# Editing a minibinder against a Halomonadaceae Toprim domain protein

The starting design is a 69-residue helical minibinder that lays its second helix across a Toprim domain-containing protein from Halomonadaceae. All structures and outcomes here come from computation, not experiment.

Target: MAEQRKAPVPNGERAPINSVPDEYISPYLRRKAIPLASLRAATSARIQIRGEVLFRELVDAAGDHRGWERIWPDGTKKTAYGSTVRATFTPFGFRTGPDVLRLRGTLIVCAGLADGFRINEATGWPVACGVGEPGLKALADCLFTCAPHVDLLVAADADEAGIRAAKATGRRWVVPGEVSHAA

Starting binder: MTLKERIKKSDKYLDFLSDPKINLRLITLVTLMFLANGYSIEDIEKIASKMKHKDVWKKAIDIVKKANS

Modelled complex:
């Protein structure tokens, strides 16, 4: 069967991200030394690049699409218009939907995409990578409800706001330089 | 000096001199995650021996060992 050529994009409209040449990769991923193919392989969520802006899909525990976080070359992060932030995440190393009930062992809850990818790579543990540290409690509570047999471990930054957010979850937590004691 | 202060000081130094692909902050975080899950320092050293950037792993483990000894 002959290979189909790529469909032309409409005049005056932005080309779809999956049709952009490879030289338009995310400067964020390049700075973090994360290959796009590796990132896409590590998650069932969609990863798109539009121009130089990285889009990472946010899903809920049921696996439903809830929005996108946009990450600019300078590291600025904003959710796309109409996205749901509360209890949404990008999953690494596990499948959402019915399989969440079957999760056992450690489940990491974190807020930064690069951290989520690297934690999963280094540990092999499932990671739910949420949106921002203020949302960690709501996400952890949701995941505990949906996956009651997991042992949650919350990861946050070591600044005052990060530690406050981690402690507020009421779960075991770790930041660079400190770990909660067993409750 | 607390463990947090030692790691922050080391991260600043490494950020000044290190490969942008890796930083001590992340490796220290992962080391603490293994400890929180009941891995011994010896177990973590064995895992680290199979990783890239073994010098950064060794430094992170040493920092955690000294702070938790």
């Amino acid at each position: 069967m002959a290979e189909q050529r790529k469909a032309p994009v409409p005049n005056g409209e932005r080309a779809p991200i999956n049709s952009v040449p490879d030289e338009y990769i995310s400067p964020y991923l390049r700075r973090k030394a994360i290959p796009l193919a590796s990132l896409r392989a590590a998650t069932s969520a969609r990863i798109q690049i539009r121009g130089e802006v990285l889009f990472r899909e946010l899903v809920d525990a049921a696996g439903d699409h809830r929005g996108w976080e946009r990450i600019w070359p300078d590291g600025t992060k904003k959710t796309a218009y109409g996205s749901t932030v509360r209890a949404t995440f990008t999953p690494f190393g596990f499948r959402t939907g019915p399989d969440v009930l079957r999760l056992r062992g450690t489940l990491i809850v974190c807020a930064g995409l690069a951290d989520g990818f690297r934690i999963n790579e280094a540990t092999g543990w499932p990671v739910a990578c949420g949106v921002g540290e203020p949302g960690l409690k709501a996400l952890a509570d949701c995941l505990f409800t949906c996956a009651p047999h997991v042992d949650l471990l919350v990861a946050a930054d070591a600044d005052e706001a990060g530690i406050r957010a981690a402690k507020a979850t009421g779960r075991r937590w770790v930041v660079p330089g400190e770990v909660s004691h067993a409750a | 000096m607390t463990l947090k202060e030692r790691i922050k000081k080391s991260d600043k130094y490494l950020d000044f001199l290190s490969d942008p692909k890796i930083n001590l902050r992340l490796i220290t975080l992962v080391t603490l995650m293994f400890l929180a899950n009941g891995y011994s320092i010896e177990d973590i050293e064995k895992i680290a021996s199979k990783m890239k950037h073994k010098d950064v792993w060794k430094k992170a483990i040493d920092i955690v060992k000294k702070a938790n000894s």

At one end of that helix, binder Arg25 forms salt bridges with target Asp115 and Asp157. In the middle, binder Leu29 and Met33 meet a hydrophobic surface spanning strands, a helix and the loop around target Val174. At the other end, binder Asn37 makes hydrogen bonds. Edited residues below are always the binder's, and the starting design is the current lead as the trials begin.

## Trial 1: Val30Leu and Ala36Val

Val30 rests on target Ala122, while Ala36 touches Leu153 and hydrogen-bonds to Arg172 through the backbone. This variant's predicted grip is looser than before.

Leu30 also reaches target Ile119, but Val36 loses the Arg172 bond. The binder shifts, bringing its first helix against target Glu121 and Ala122 while Leu29 leaves Val174 and Val175. The added bulk may push the second helix off its seat.

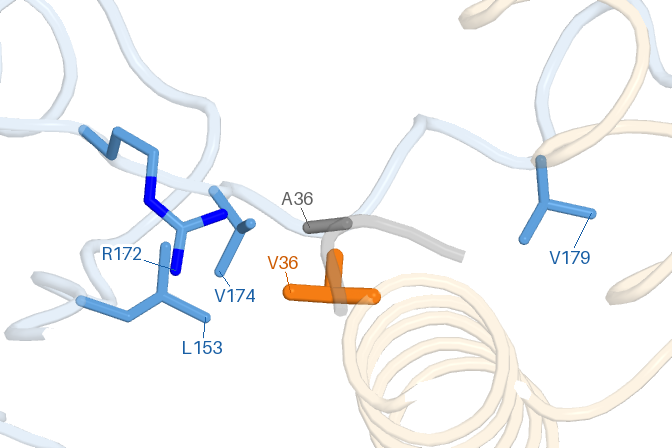
Ala36Val near target Leu153, Arg172, Val174 and Val179, with the old side chain gray, the new one orange and target residues blue. These views use one predicted model apiece and draw its polar contacts as dashes; the description keeps to bonds found in a majority of the models.

## Trial 2: Met33Leu and Asn37Met

Met33 nestles among target Ile108, Ile119, Leu153 and Val174. Asn37 hydrogen-bonds to Thr106 and Arg172 and leans on Trp125. With both edits, the target is expected to find the binder a much looser partner.

No reliable binding arrangement emerges. Leucine is shorter and more branched than methionine, and Met37 gives up the amide's hydrogen bonds, so either could be responsible.

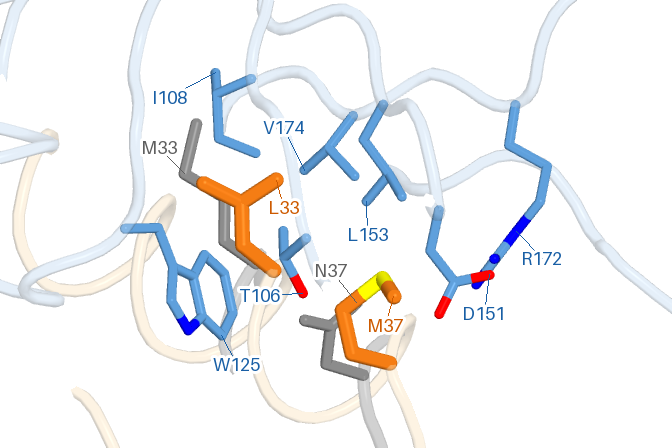
Met33Leu and Asn37Met beside target Thr106, Ile108, Trp125, Leu153 and Arg172.

## Trial 3: Arg25Glu

Arg25 pairs with target Asp115 and Asp157 and lies against Pro176. The predicted effect on binding is strongly negative.

The variant cannot be placed with confidence. A negative charge facing the aspartates probably turns attraction into repulsion.

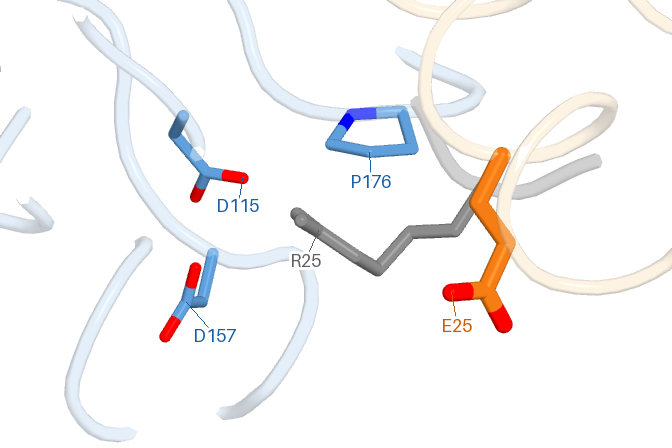
Arg25Glu with target Asp115, Asp157 and Pro176.

## Trial 4: Leu29Ile

Leu29 sits against target Ala155, Val174, Val175 and Pro176. Where this edit is made, computed affinity falls sharply.

The docking becomes uncertain. Isoleucine matches leucine in size but branches nearer the backbone, which suggests that this pocket selects for shape.

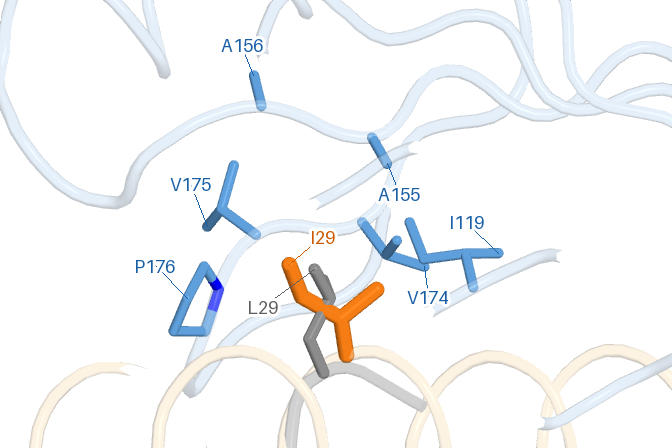
Leu29Ile among target Ile119, Ala155, Val174, Val175 and Pro176.

## Trial 5: Asn37Ser

Asn37 links target Thr106 and Arg172 beside Trp125. The serine variant's modelled grip is far looser than the current lead's.

It finds no dependable position. Serine is polar but shorter, and this design may rely on the amide's reach.

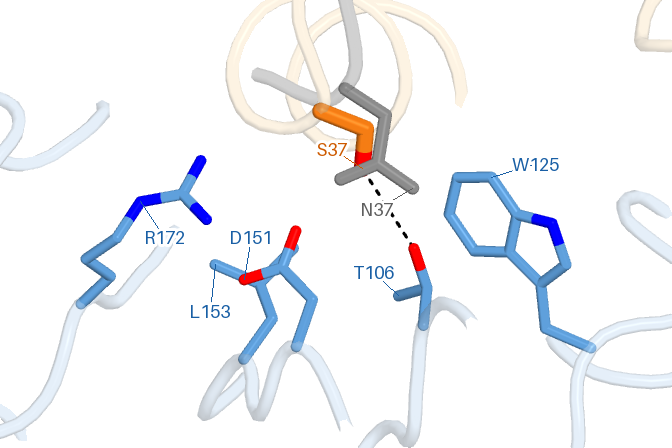
Asn37Ser near target Thr106, Trp125 and Arg172.

## Trial 6: Phe34Glu and Asn37Phe

Phe34 lies against target Thr123 and Trp125, next to Asn37 and its bonds to Thr106 and Arg172. The target is predicted to find this variant a far looser partner.

How it would sit is unresolved. Replacing an aromatic contact with a charge could hurt, as could putting a ring in a polar spot.

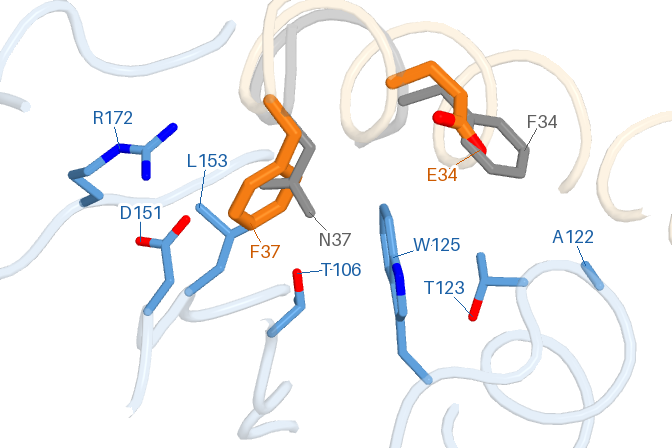
Phe34Glu and Asn37Phe near target Thr106, Thr123, Trp125 and Arg172.

## Trial 7: Leu26Ile and Leu29Ala

Leu26 leans on target Arg118, and Leu29 fills the pocket by Val174 and Pro176. The computed effect on binding is heavily negative.

There is no trustworthy complex to inspect. Ala29 would leave the pocket mostly empty, though Ile26 may contribute too.

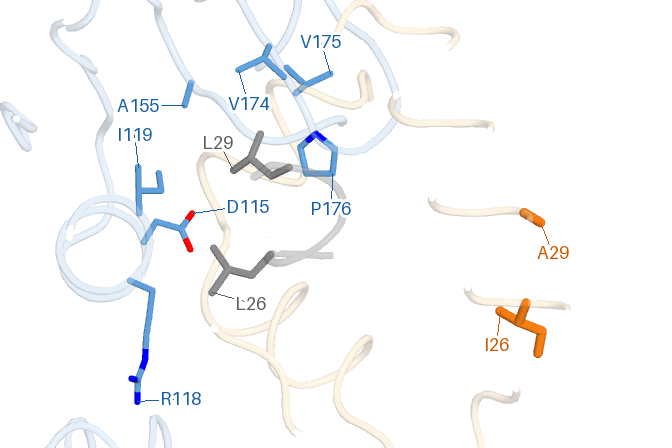
Leu26Ile and Leu29Ala, overlaid on the earlier design's pose, near target Arg118, Ile119, Val174 and Pro176.

## Trial 8: Leu26Phe and Asn37Gln

Leu26 contacts target Arg118, while Asn37 bonds to Thr106 and Arg172. With these edits, predicted affinity slips.

The variant's placement is unreliable. Both side chains grow, so a poorer fit at either position is plausible.

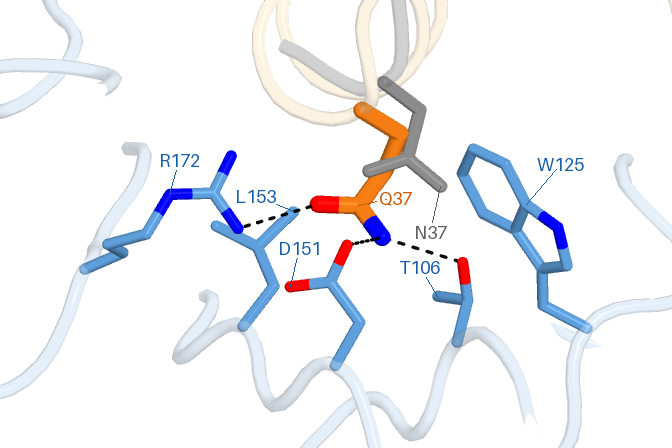
Asn37Gln near target Thr106, Trp125 and Arg172.

## Trial 9: Arg25Phe

Arg25 offers charge to target Asp115 and Asp157 and a nonpolar stem to Pro176. This variant's expected grip is much looser.

No convincing arrangement appears. A ring could still cover the proline but cannot form salt bridges, so this result and Arg25Glu together point to a need for positive charge.

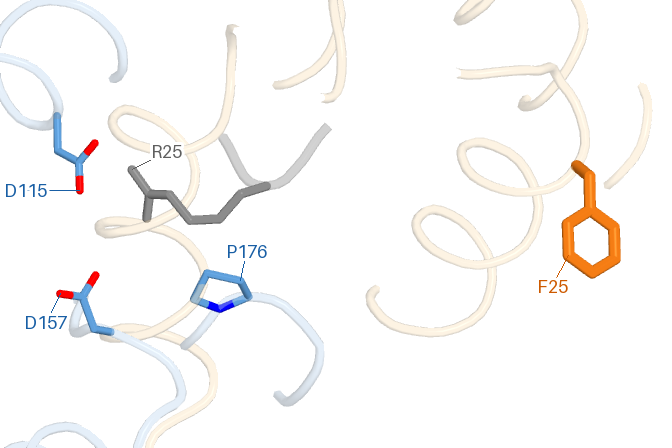
Arg25Phe, overlaid on the earlier design's pose, with target Asp115, Asp157 and Pro176.

## Trial 10: Met33Phe

Met33 reaches between target Ile108, Ile119, Leu153 and Val174. With phenylalanine engineered in, the binder is modelled as a far looser partner.

Its position on the target is left in doubt. Methionine's slender, flexible chain probably fits where a rigid ring cannot.

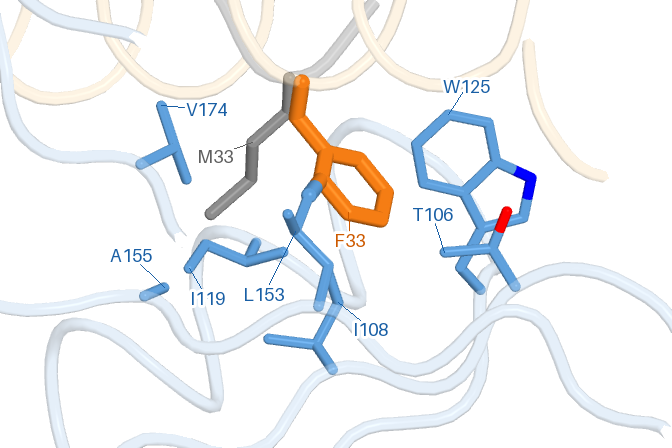
Met33Phe among target Ile108, Ile119, Leu153 and Val174.

## Trial 11: Leu26Val

Leu26 lies along target Arg118. The predicted effect on binding is negative.

Val26 only grazes Asp115 and Arg118, the binder shifts, and Asn37 fits less closely against Thr106. Leucine's length and shape seem better suited to the arginine's nonpolar stem.

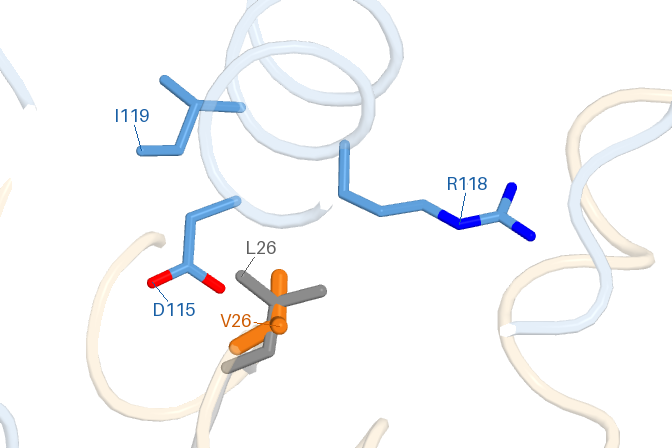
Leu26Val near target Asp115, Arg118 and Ile119.

## Trial 12: Leu29Phe

Leu29 occupies the hollow formed by target Ala155, Val174, Val175 and Pro176. Where phenylalanine replaces it, computed affinity drops steeply.

No clear binding mode results. The ring is probably too large for a pocket that also disfavors isoleucine.

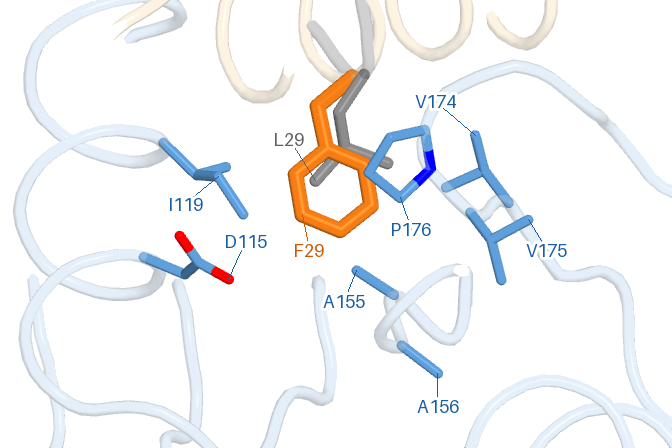
Leu29Phe among target Ile119, Ala155, Val174, Val175 and Pro176.

## Trial 13: Thr28Ser and Leu32Ala

Thr28 just brushes target Gly177, and Leu32 lies over Val174, Gly177 and Glu178. This variant's predicted grip is tighter, and it becomes the current lead.

The binder resettles. Ser28 meets target Pro176 and forms a backbone-to-backbone hydrogen bond with Gly177, while Ala32 keeps only Val174. Binder Leu35 gains target Val179, and binder Val64 and Asn68 engage Gly177, although Lys21 leaves target Ala33. Smaller side chains probably let the loop come closer, but neither edit can be credited alone.

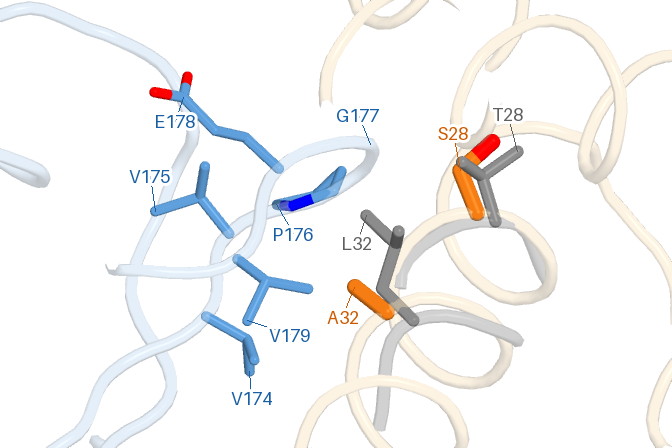
Thr28Ser and Leu32Ala beside the target loop from Val174 to Val179.

## Trial 14: Asn37Ser on the Ser28/Ala32 design

In the current lead, Asn37 still bonds to target Thr106 and Arg172 and touches Trp125. The target is expected to find the serine variant an essentially unchanged partner, so the current lead stays.

After a shift, Ser37 retains the Thr106 bond and the Trp125 contact, without Arg172. This edit was very costly in trial 5, so the new loop contacts may have made the binder less dependent on the amide.

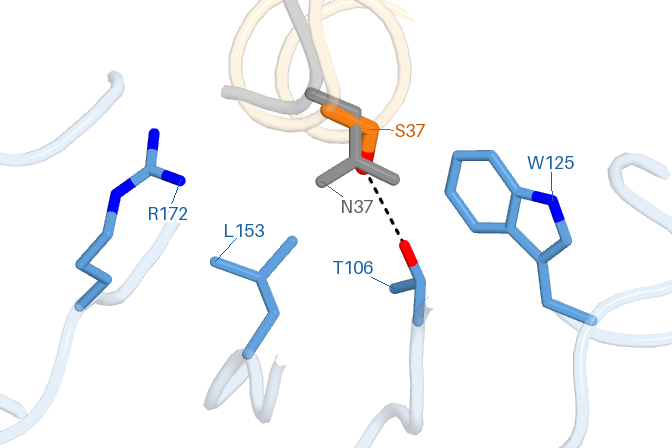
Asn37Ser with target Thr106, Trp125, Leu153 and Arg172.

## Trial 15: Leu29Ala

Leu29 now touches target Ile119 along with Val174, Val175 and Pro176. The modelled effect on binding is severely negative.

The variant has no dependable docking. With the edit isolated, a vacated pocket is the likely cause.

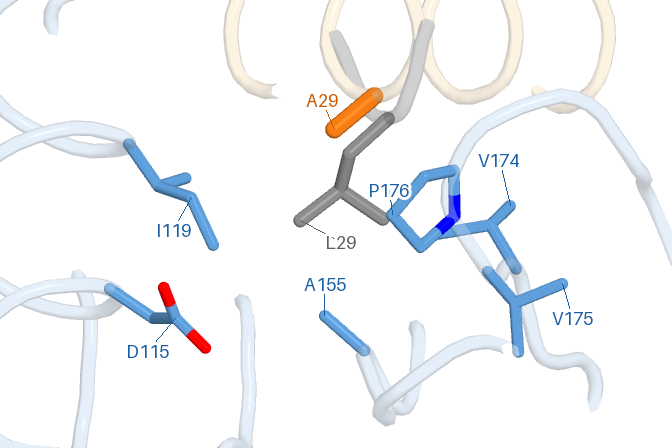
Leu29Ala near target Ile119, Val174, Val175 and Pro176.

## Trial 16: Ile44Val

Ile44, in the binder's third helix, makes no lasting contact with the target. Where this edit is made, predicted affinity climbs steeply, and the variant becomes the current lead.

Val44 stays off the target too. The binder shifts and Val30 leaves target Ala122, which does not explain the gain. Altered packing between the binder's own helices is one possibility.

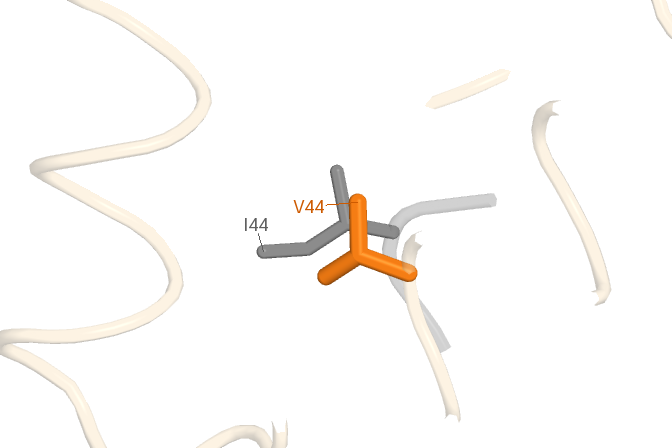
Ile44Val, with no target residue near enough to draw.

## Trial 17: Leu29Ala on the Val44 design

Leu29 again rests among target Ile119, Val174, Val175 and Pro176. The alanine variant's computed grip is far looser than the current lead's.

Its placement is again uncertain. The earlier gains apparently cannot make up for an unfilled pocket.

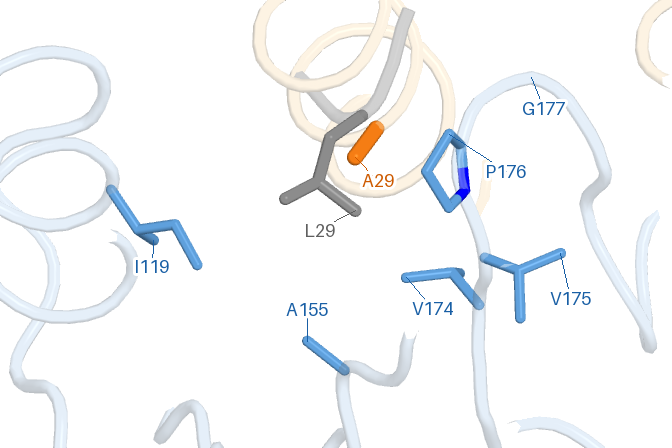
Leu29Ala beside target Ile119 and the loop from Val174 to Gly177.

## Trial 18: Lys4Glu

Lys4, in the first helix, has no persistent target contact. With glutamate there, the target is predicted to find the binder a tighter partner, and the edit is kept.

Glu4 also stays clear, and binder Asn37 loses its bond to target Arg172, so the contacts do not explain the gain. A negative charge near the start of a helix often stabilizes it, which might help here.

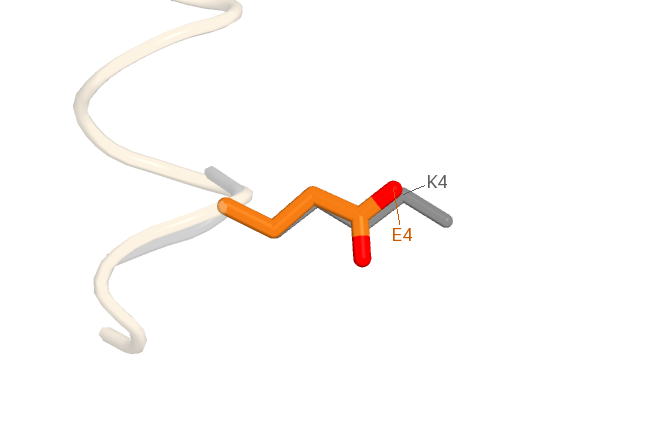
Lys4Glu, with no target residue close enough to show.

## What this target wants

The best design carries Lys4Glu, Thr28Ser, Leu32Ala and Ile44Val. It is predicted to bind far better than the start, with a confidently modelled interface.

Final binder: MTLEERIKKSDKYLDFLSDPKINLRLISLVTAMFLANGYSIEDVEKIASKMKHKDVWKKAIDIVKKANS

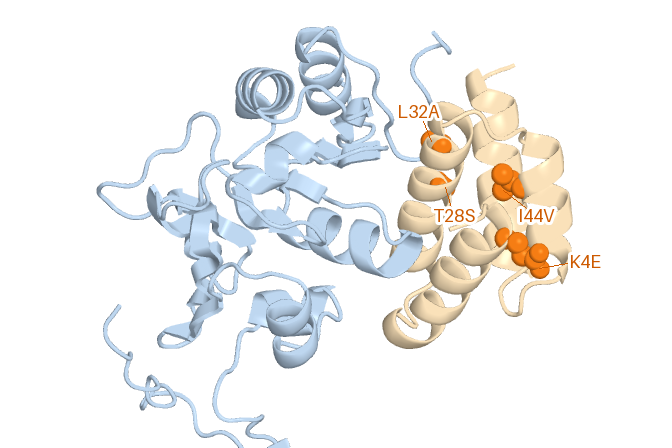
The final complex, with the target pale blue, the binder pale orange and the side chains that differ from the start as orange spheres.

The predictions favor a second helix with a positive charge at 25 for target Asp115 and Asp157, leucine at 26 along Arg118, leucine at 29 in the pocket by Val174, and flexible methionine at 33 among Ile108, Ile119 and Leu153. Position 37 seems to suit a small polar residue that bonds to Thr106, with serine tolerated only after 28 and 32 were trimmed.

They also favor that small pair at 28 and 32, which accompanies closer contact with the target's Gly177 loop, including from the binder's fourth helix. In the final model, binder Arg6, Lys9, Ser10 and Tyr13 add contacts around target Phe117 to Trp125, though no trial tests them. Val44 and Glu4 appear to help indirectly.

The changes to avoid, by these predictions, are removing the charge at 25, shortening 26, reshaping 29, putting a ring at 33, and enlarging 30 and 36 together.